The target is a response regulatory domain-containing protein from Candidatus Falkowbacteria.

Target sequence: MKEKKKANVLLVDSDKISLMYYGEILKNYFTNIYKTENGQSAKGIISQLEDKQACFDLAIIYNKLDDMPGQEICQLVRAKNQKAKIITVTTNPFSYKIANARAEGFDNYLLKPVTVQKFLEVIRD

Starting nanobody, numbered sequentially along the chain: EVQLVESGGGTVQPGGSLRLSCEVSGTISNIIAMGWDRQAPGKQRELVATIFSSGLIHYADSVKGRFAISRDKDKNTVYLEMNNLKPEDTAVYYCDVHWLAGPRGDPADSWGQGTQVTVSS

Folding the sequences together gives this model.
């Protein structure tokens, strides 16, 4: 069994089931996983890590949070770690592409429903 | 319209076993997860077990090792095998399904009417 990575991971999605799912995928790979359901709480978590002189290395952020666009949280994570891997999640099946994600500051995107295979491929890239 | 029908509840003695079934019918696509919640008298509804479309499974700590969730994808049926039942497992058990509805894939939930499980000596 491989040792879990000590990277800090942020999961932001208004859907509790999605947060549980991502957490189950990631728990065998990472030790520090932070889950939250909205942008305001995500800002608080980012601030708490900053107070401890830490930042997020990986973030999975739903693009349309209930209280703000996911892009806003992406910008905050990126401001503290230019090398962070930041992935958006969307349910828009019609035309959301890598260019849309990158224009919003994300490194890549996932479409719901997300398979374990696709999730791992995207976070490893 | 989505309909969920739970079955398999009943009364058992401590240490006993029950198997709950839930059949999901209606027009449903893009299922993300199916599972079971429960609500005991005077308590908040709590998650018991969830099986994701990927096959990953999540259990509440209070049932881990005693309950097993499984799914028959061909029949859209989810099962909960409950072993070593304790009086604190007494509750109404609700089946739920979580999926993406409509052309934009909005998250949706449905749950059934519930089935009573009673554990008493």
């Amino acid at each position: 069994m491989k040792e879990k990575k000590k990277a800090n991971v942020l999961l932001v999605d208004s859907d509790k089931i999605s947060l549980m799912y991502y957490g189950e995928i990631l728990k065998n790979y990472f030790t520090n996983i932070y889950k939250t359901e909205n942008g305001q709480s995500a800002k608080g978590i980012i601030s708490q890590l900053e107070d401890k002189q830490a930042c997020f290395d990986l973030a999975i952020i739903y693009n349309k949070l209930d209280d703000m666009p996911g892009q806003e949280i992406c910008q905050l994570v990126r401001a503290k770690n230019q090398k962070a891997k930041i992935i958006t999640v969307t349910t828009n099946p019609f035309s959301y592409k890598i260019a849309n994600a990158r224009a919003e500051g994300f490194d890549n995107y996932l479409l719901k429903p997300v398979t374990v295979q696709k999730f791992l491929e995207v976070i490893r890239d | 319209e989505v309909q969920l029908v739970e079955s398999g509840g009943g009364t058992v003695q401590p240490g006993g076993s029950l198997r709950l079934s839930c059949e999901v019918s209606g027009t449903i696509s893009n299922i993300i997860a199916m599972g079971w919640d429960r609500q005991a008298p005077g308590k908040q509804r709590e998650l018991v077990a969830t099986i994701f479309s990927s096959g990953l499974i999540h259990y509440a700590d209070s049932v881990k090792g005693r309950f097993a969730i499984s799914r028959d994808k061909d029949k859209n049926t989810v099962y909960l095998e409950m072993n070593n039942l304790k009086p604190e497992d007494t509750a109404v058990y609700y089946c739920d399904v979580h999926w993406l509805a409509g052309p934009r894939g909005d998250p949706a939930d449905s749950w059934g009417q519930g089935t009573q499980v009673t554990v008493s000596s």

All structures and effects described here come from computation, not measurement.

## Trial 1: position 107

Does mutating Pro107 to Glu disrupt the binder's association with the target?

Prediction: Yes, association is disrupted. Pro107, in CDR3, only grazes target Asp15, and the mutant has no reliable pose. Glutamate may be repelled by that aspartate, or the loop may need proline's rigidity. The starting design remains the parent sequence.

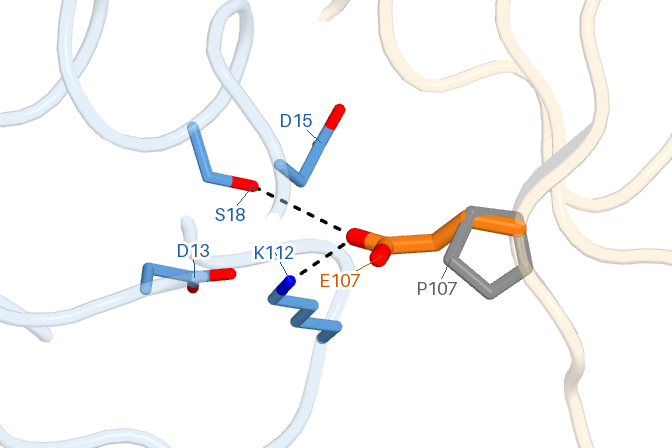
Pro107 to Glu near target Asp13, Asp15, Ser18 and Lys112, with the old side chain gray, the new one orange and target residues blue. Dashes in these pictures mark polar contacts in a single prediction; the text counts only contacts that most of the models share.

## Trial 2: positions 56, 98 and 105

Say we engineer Leu56 to Glu, His98 to Leu and Gly105 to Asn into the binder. Gain, loss, or no real change in binding?

Prediction: A large loss. In the parent, CDR2's Leu56 lies against target Tyr21, Glu24, Ile25 and Val116. In CDR3, His98 hydrogen-bonds to target Asp15, and Gly105 brushes target Thr91. The mutant finds no convincing pose, plausibly because it puts charge on a largely hydrophobic patch and removes a hydrogen bond.

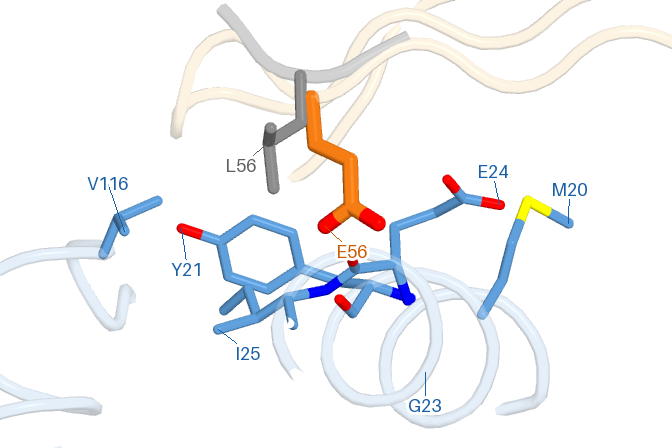
Leu56 to Glu, overlaid on the parent's pose, near target Tyr21, Glu24, Ile25 and Val116.

## Trial 3: position 56

What does Leu56 to Phe mean for target engagement?

Prediction: Probably much weaker engagement. No dependable pose replaces the one in which leucine meets target Tyr21, Glu24, Ile25 and Val116. Phenylalanine is also hydrophobic, so its larger, flatter shape may be the problem.

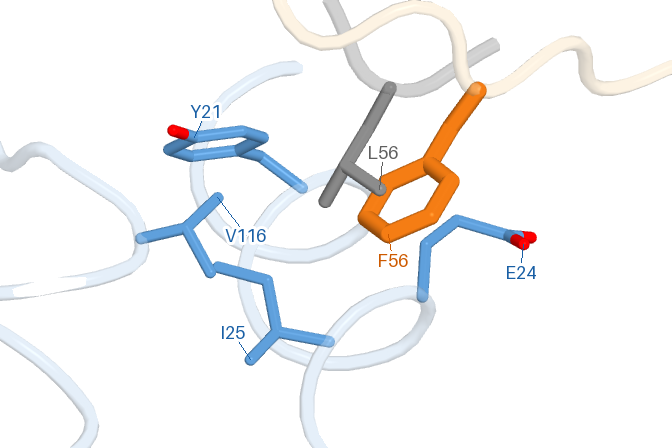
Leu56 to Phe beside target Tyr21, Glu24, Ile25 and Val116.

## Trial 4: positions 50 and 57

How do Thr50 to Arg and Ile57 to Lys look for binding?

Prediction: Promising; binding improves. Both sit in CDR2. Arg50 skims target Ile17 as well as the Met20 that threonine reached, while Lys57, like isoleucine, hardly meets target Glu24. These slight contacts do not explain the gain. Both mutations enter the parent sequence.

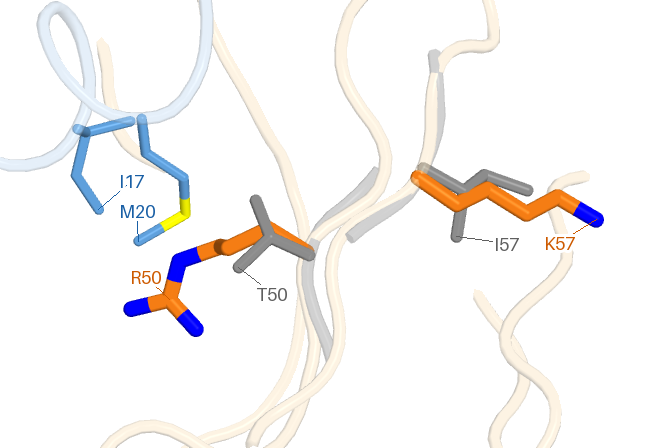
Thr50 to Arg and Ile57 to Lys, with target Ile17 and Met20.

## Trial 5: positions 104 and 105

Do Arg104 to Asp and Gly105 to His disrupt association?

Prediction: No, association is promoted. In CDR3, Arg104 sits near the like-charged target Lys64. Aspartate removes that pairing and keeps the backbone hydrogen bond to target Thr91. His105 rests against Thr91 and hydrogen-bonds to its backbone, where glycine made little contact. Either mutation could account for the gain, and both are carried forward.

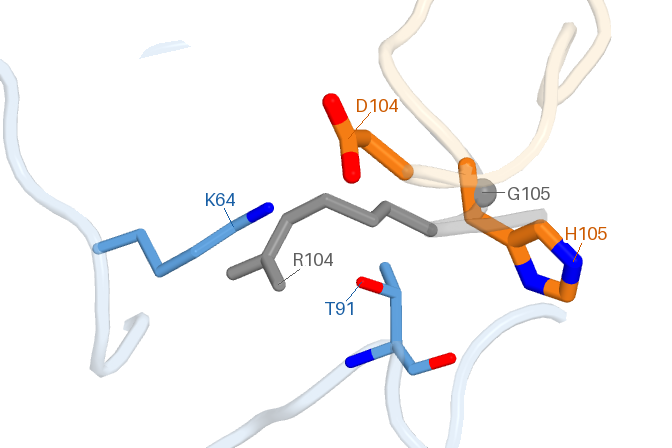
Arg104 to Asp and Gly105 to His, with target Lys64 and Thr91.

## Trial 6: positions 32, 101 and 105

Say we introduce Ile32 to Phe, Ala101 to Val and His105 to Gly. Gain, loss, or no real change?

Prediction: Gain. In CDR1, Ile32 only skirts target Asp15, Ile17 and Ser18, whereas Phe32 packs against Ile17 and Tyr21. Val101 reaches target Thr91, where alanine had no lasting contact, and Gly105 gives up histidine's hold on that residue. Binder Phe52 also gains packing on target Ile17, while binder His98 loses packing on target Asp15. The added hydrophobic contact may outweigh the losses. All three mutations join the parent sequence.

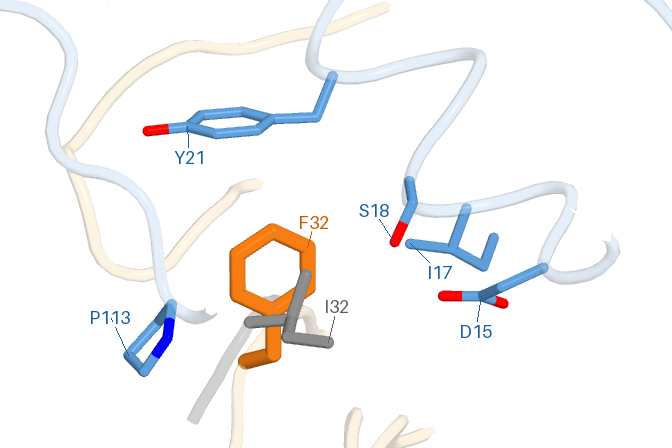
Ile32 to Phe near target Asp15, Ile17, Ser18 and Tyr21.

## Trial 7: positions 98 and 107

What follows for target engagement from His98 to Arg and Pro107 to Arg?

Prediction: Probably much weaker engagement. Arg98 replaces histidine's hydrogen bond to target Asp15 with a salt bridge, and Arg107 leans on Asp15 as proline did. However, binder Leu100 loses target Lys112, and binder Val101 loses target Thr91. Two long, charged side chains may unsettle CDR3 by more than a salt bridge repays.

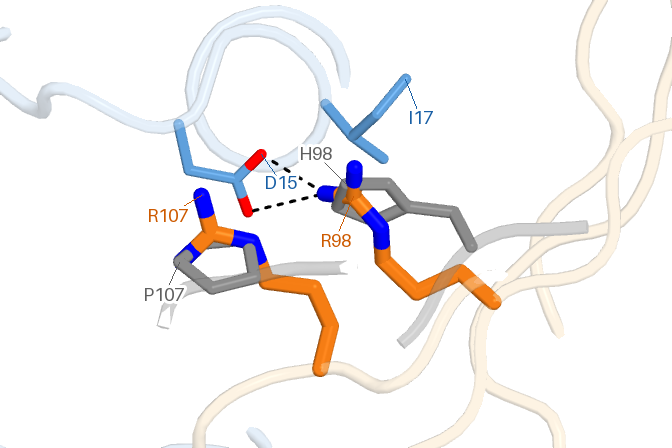
His98 to Arg and Pro107 to Arg, with target Asp15 and Ile17.

## Trial 8: positions 32 and 52

How do Phe32 to Lys and Phe52 to Ile look for binding?

Prediction: Very poor; binding deteriorates sharply. Both parent rings cover target Ile17 and Tyr21, and Phe52, in CDR2, also covers Met20. Without them the pose is uncertain. A charged chain and a smaller branched one probably cover this hydrophobic surface poorly.

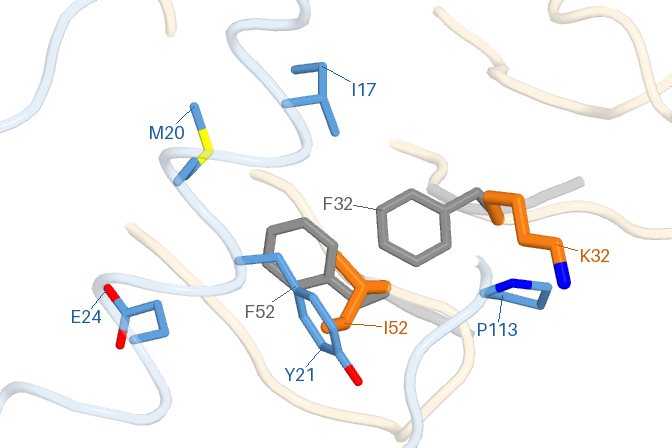
Phe32 to Lys and Phe52 to Ile, overlaid on the parent's pose, near target Ile17, Met20 and Tyr21.

## Trial 9: positions 52 and 100

Do Phe52 to Leu and Leu100 to Arg disrupt association?

Prediction: Yes, severely. The binder adopts a different pose, with Leu52 retaining target Ile17 and Met20 but losing Tyr21. Leu100, in CDR3, lay against target Lys112 and Pro113. Arg100 instead forms a salt bridge and a hydrogen bond with target Glu24, close to the like-charged Lys27. The new bonds apparently cannot replace the original fit.

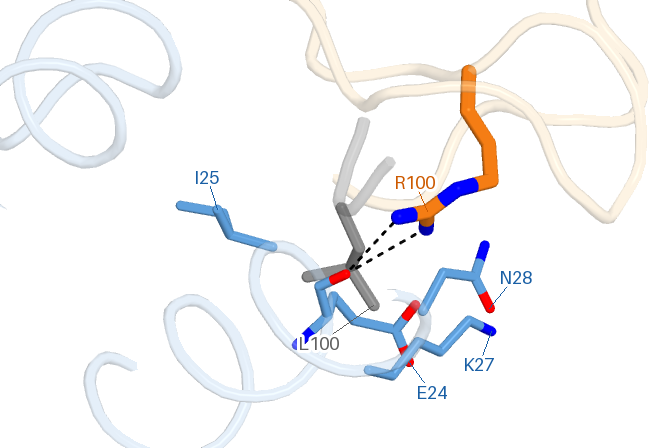
Leu100 to Arg, with the parent overlaid on the new pose, near target Glu24, Ile25, Lys27 and Asn28.

## Trial 10: position 33

Say we engineer Ala33 to Ile into the binder. Gain, loss, or no real change?

Prediction: A large loss. Ala33, in CDR1, only just reaches target Ile17, and the mutant has no trustworthy pose. A light contact need not mean spare room: isoleucine may crowd the target or neighbouring binder residues.

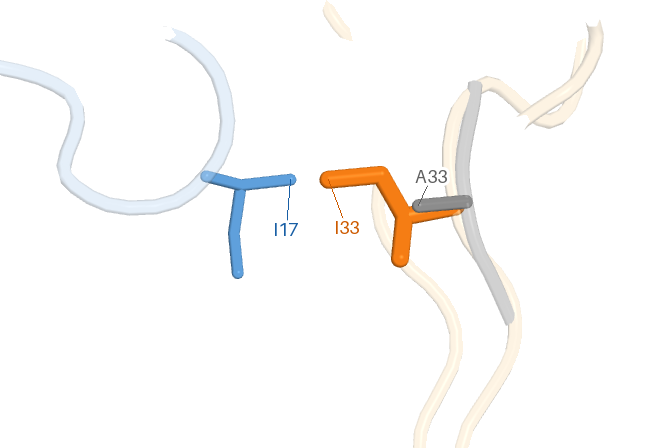
Ala33 to Ile, overlaid on the parent's pose, beside target Ile17.

## Trial 11: positions 50, 52 and 58

What do Arg50 to Thr, Phe52 to Trp and His58 to Arg mean for target engagement?

Prediction: Probably weaker engagement. Trp52 keeps phenylalanine's partners, adds target Glu24 and hydrogen-bonds to the backbone of target Ile17. In the same loop, Arg58 turns histidine's hydrogen bond with Glu24 into a salt bridge. Binder Ser54 and Asp104 also gain hydrogen bonds, to target Tyr21 and Thr91 respectively. Against this, Thr50 loses arginine's light touch on Ile17, and binder Val101 leaves Thr91. The contacts do not readily explain the decline.

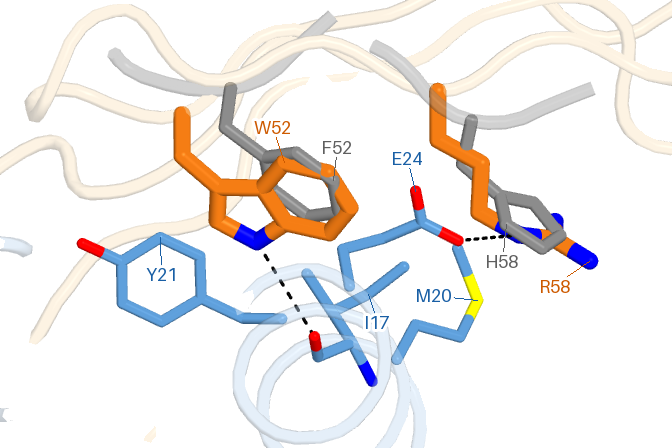
Phe52 to Trp and His58 to Arg, with target Ile17, Met20, Tyr21 and Glu24.

## Trial 12: positions 33 and 52

How do Ala33 to Ile and Phe52 to Met look for binding?

Prediction: Very poor; binding falls steeply. No clear pose emerges. Flexible methionine replaces the ring lying across target Ile17, Met20 and Tyr21, but Ile33 is already very damaging alone, so methionine's own effect is unknown.

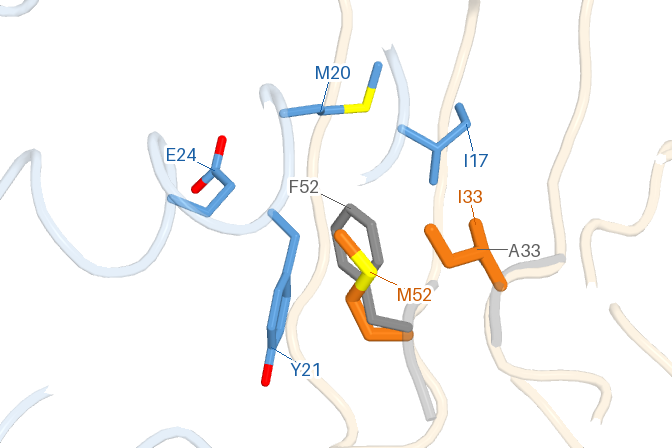
Ala33 to Ile and Phe52 to Met, overlaid on the parent's pose, near target Ile17, Met20, Tyr21 and Glu24.

## Trial 13: positions 56 and 98

Do Leu56 to Ala and His98 to Asn disrupt association?

Prediction: Yes, greatly. In the parent, Leu56 rests on target Tyr21, while His98 bonds to target Asp15 and contacts Ile17. The mutant has no credible pose, perhaps because the smaller replacements cannot maintain these contacts.

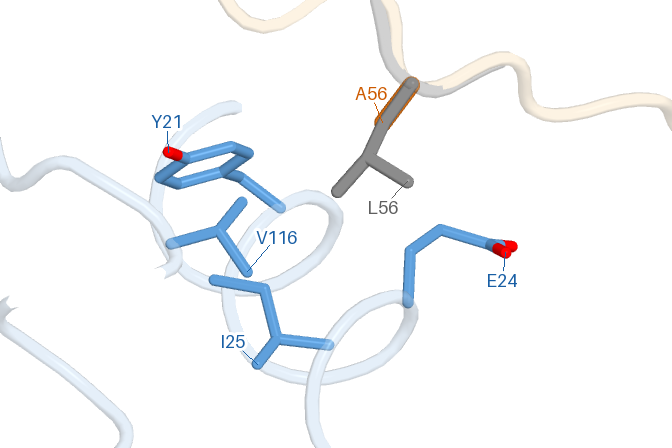
Leu56 to Ala, overlaid on the parent's pose, near target Tyr21, Glu24, Ile25 and Val116.

## Trial 14: position 100

Say we introduce Leu100 to Gln. Gain, loss, or no real change?

Prediction: Gain. Glutamine keeps leucine's packing against target Lys112 and Pro113 and adds hydrogen bonds to target Ser18, Tyr22 and the backbone of Val114. Binder Val101 shifts from target Thr91 to Lys112. A neutral amide, able to both donate and accept hydrogen bonds, seems to satisfy polar groups that leucine cannot. Gln100 enters the parent sequence.

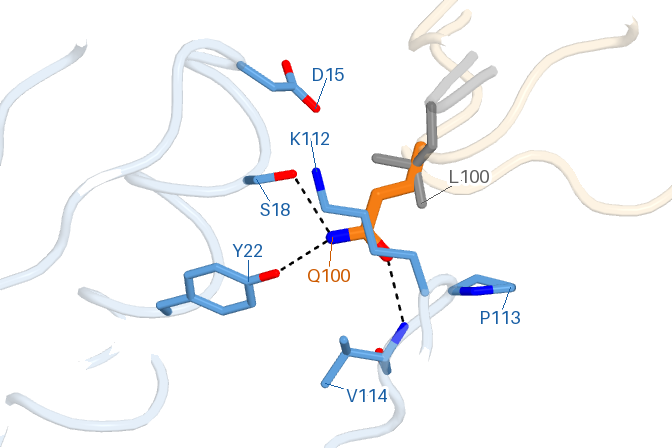
Leu100 to Gln among target Ser18, Tyr22, Lys112, Pro113 and Val114.

## Trial 15: position 33

What does Ala33 to Tyr mean for target engagement?

Prediction: Probably much weaker engagement. Replacing the methyl group beside target Ile17 with a bulky ring leaves the pose unresolved. Together with the isoleucine result, this suggests a tight space.

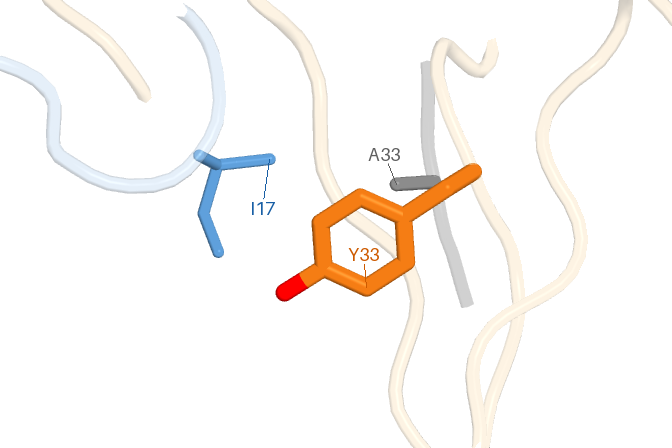
Ala33 to Tyr beside target Ile17.

## Trial 16: positions 52 and 105

How do Phe52 to Met and Gly105 to Pro look for binding?

Prediction: Very poor; binding deteriorates markedly. The mutant has no reliable pose. Methionine removes the ring covering target Ile17, Met20 and Tyr21, while proline restricts the CDR3 backbone near target Thr91. Either could be responsible.

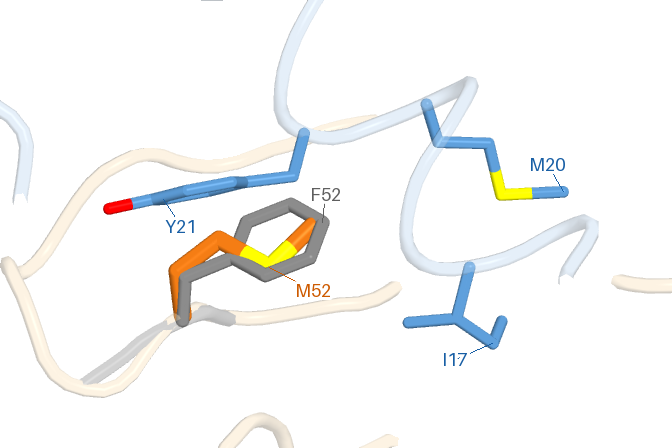
Phe52 to Met, overlaid on the parent's pose, near target Ile17, Met20 and Tyr21.

## What this target wants from a binder

The best design comes from trial 14 and is predicted to bind far better than the start, with a confidently modelled interface. It carries Phe32, Arg50, Lys57, Gln100, Val101 and Asp104.

Final sequence: EVQLVESGGGTVQPGGSLRLSCEVSGTISNIFAMGWDRQAPGKQRELVARIFSSGLKHYADSVKGRFAISRDKDKNTVYLEMNNLKPEDTAVYYCDVHWQVGPDGDPADSWGQGTQVTVSS

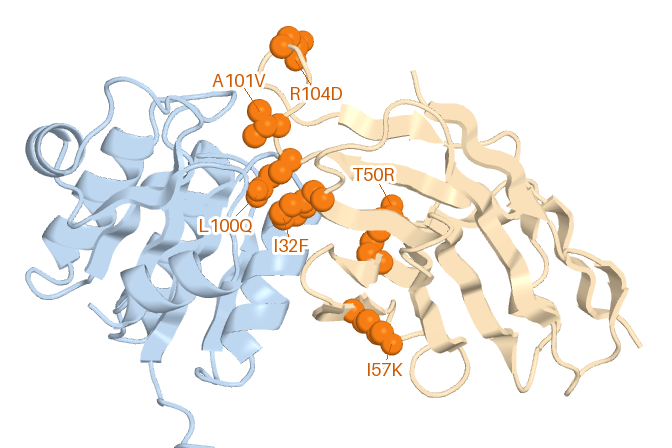
The final complex, with the target pale blue, the binder pale orange and side chains that differ from the start as orange spheres.

The predictions favor hydrophobic cover over the target's helical Ile17, Met20, Tyr21 and Ile25, supplied by binder Phe32, Phe52, Leu56 and framework Leu47. Around it they favor well-placed polar groups: binder His58 for target Glu24, His98 for target Asp15, and Gln100 for target Ser18, Tyr22 and the Val114 backbone. Binder Val101 and Pro107 add packing against target Lys112 and Asp15, respectively. Arg50, Lys57 and Asp104 arrive in favorable combinations, so their individual value is uncertain.

The clearest things to avoid in the binder are bulk at position 33, phenylalanine at 56 and glutamate at 107. Every variant replacing Phe52 or His98 is also predicted to bind less well, though each includes other mutations. All three variants that add a salt bridge fare worse too, so the predictions favor preserving the fit over simply adding charged contacts.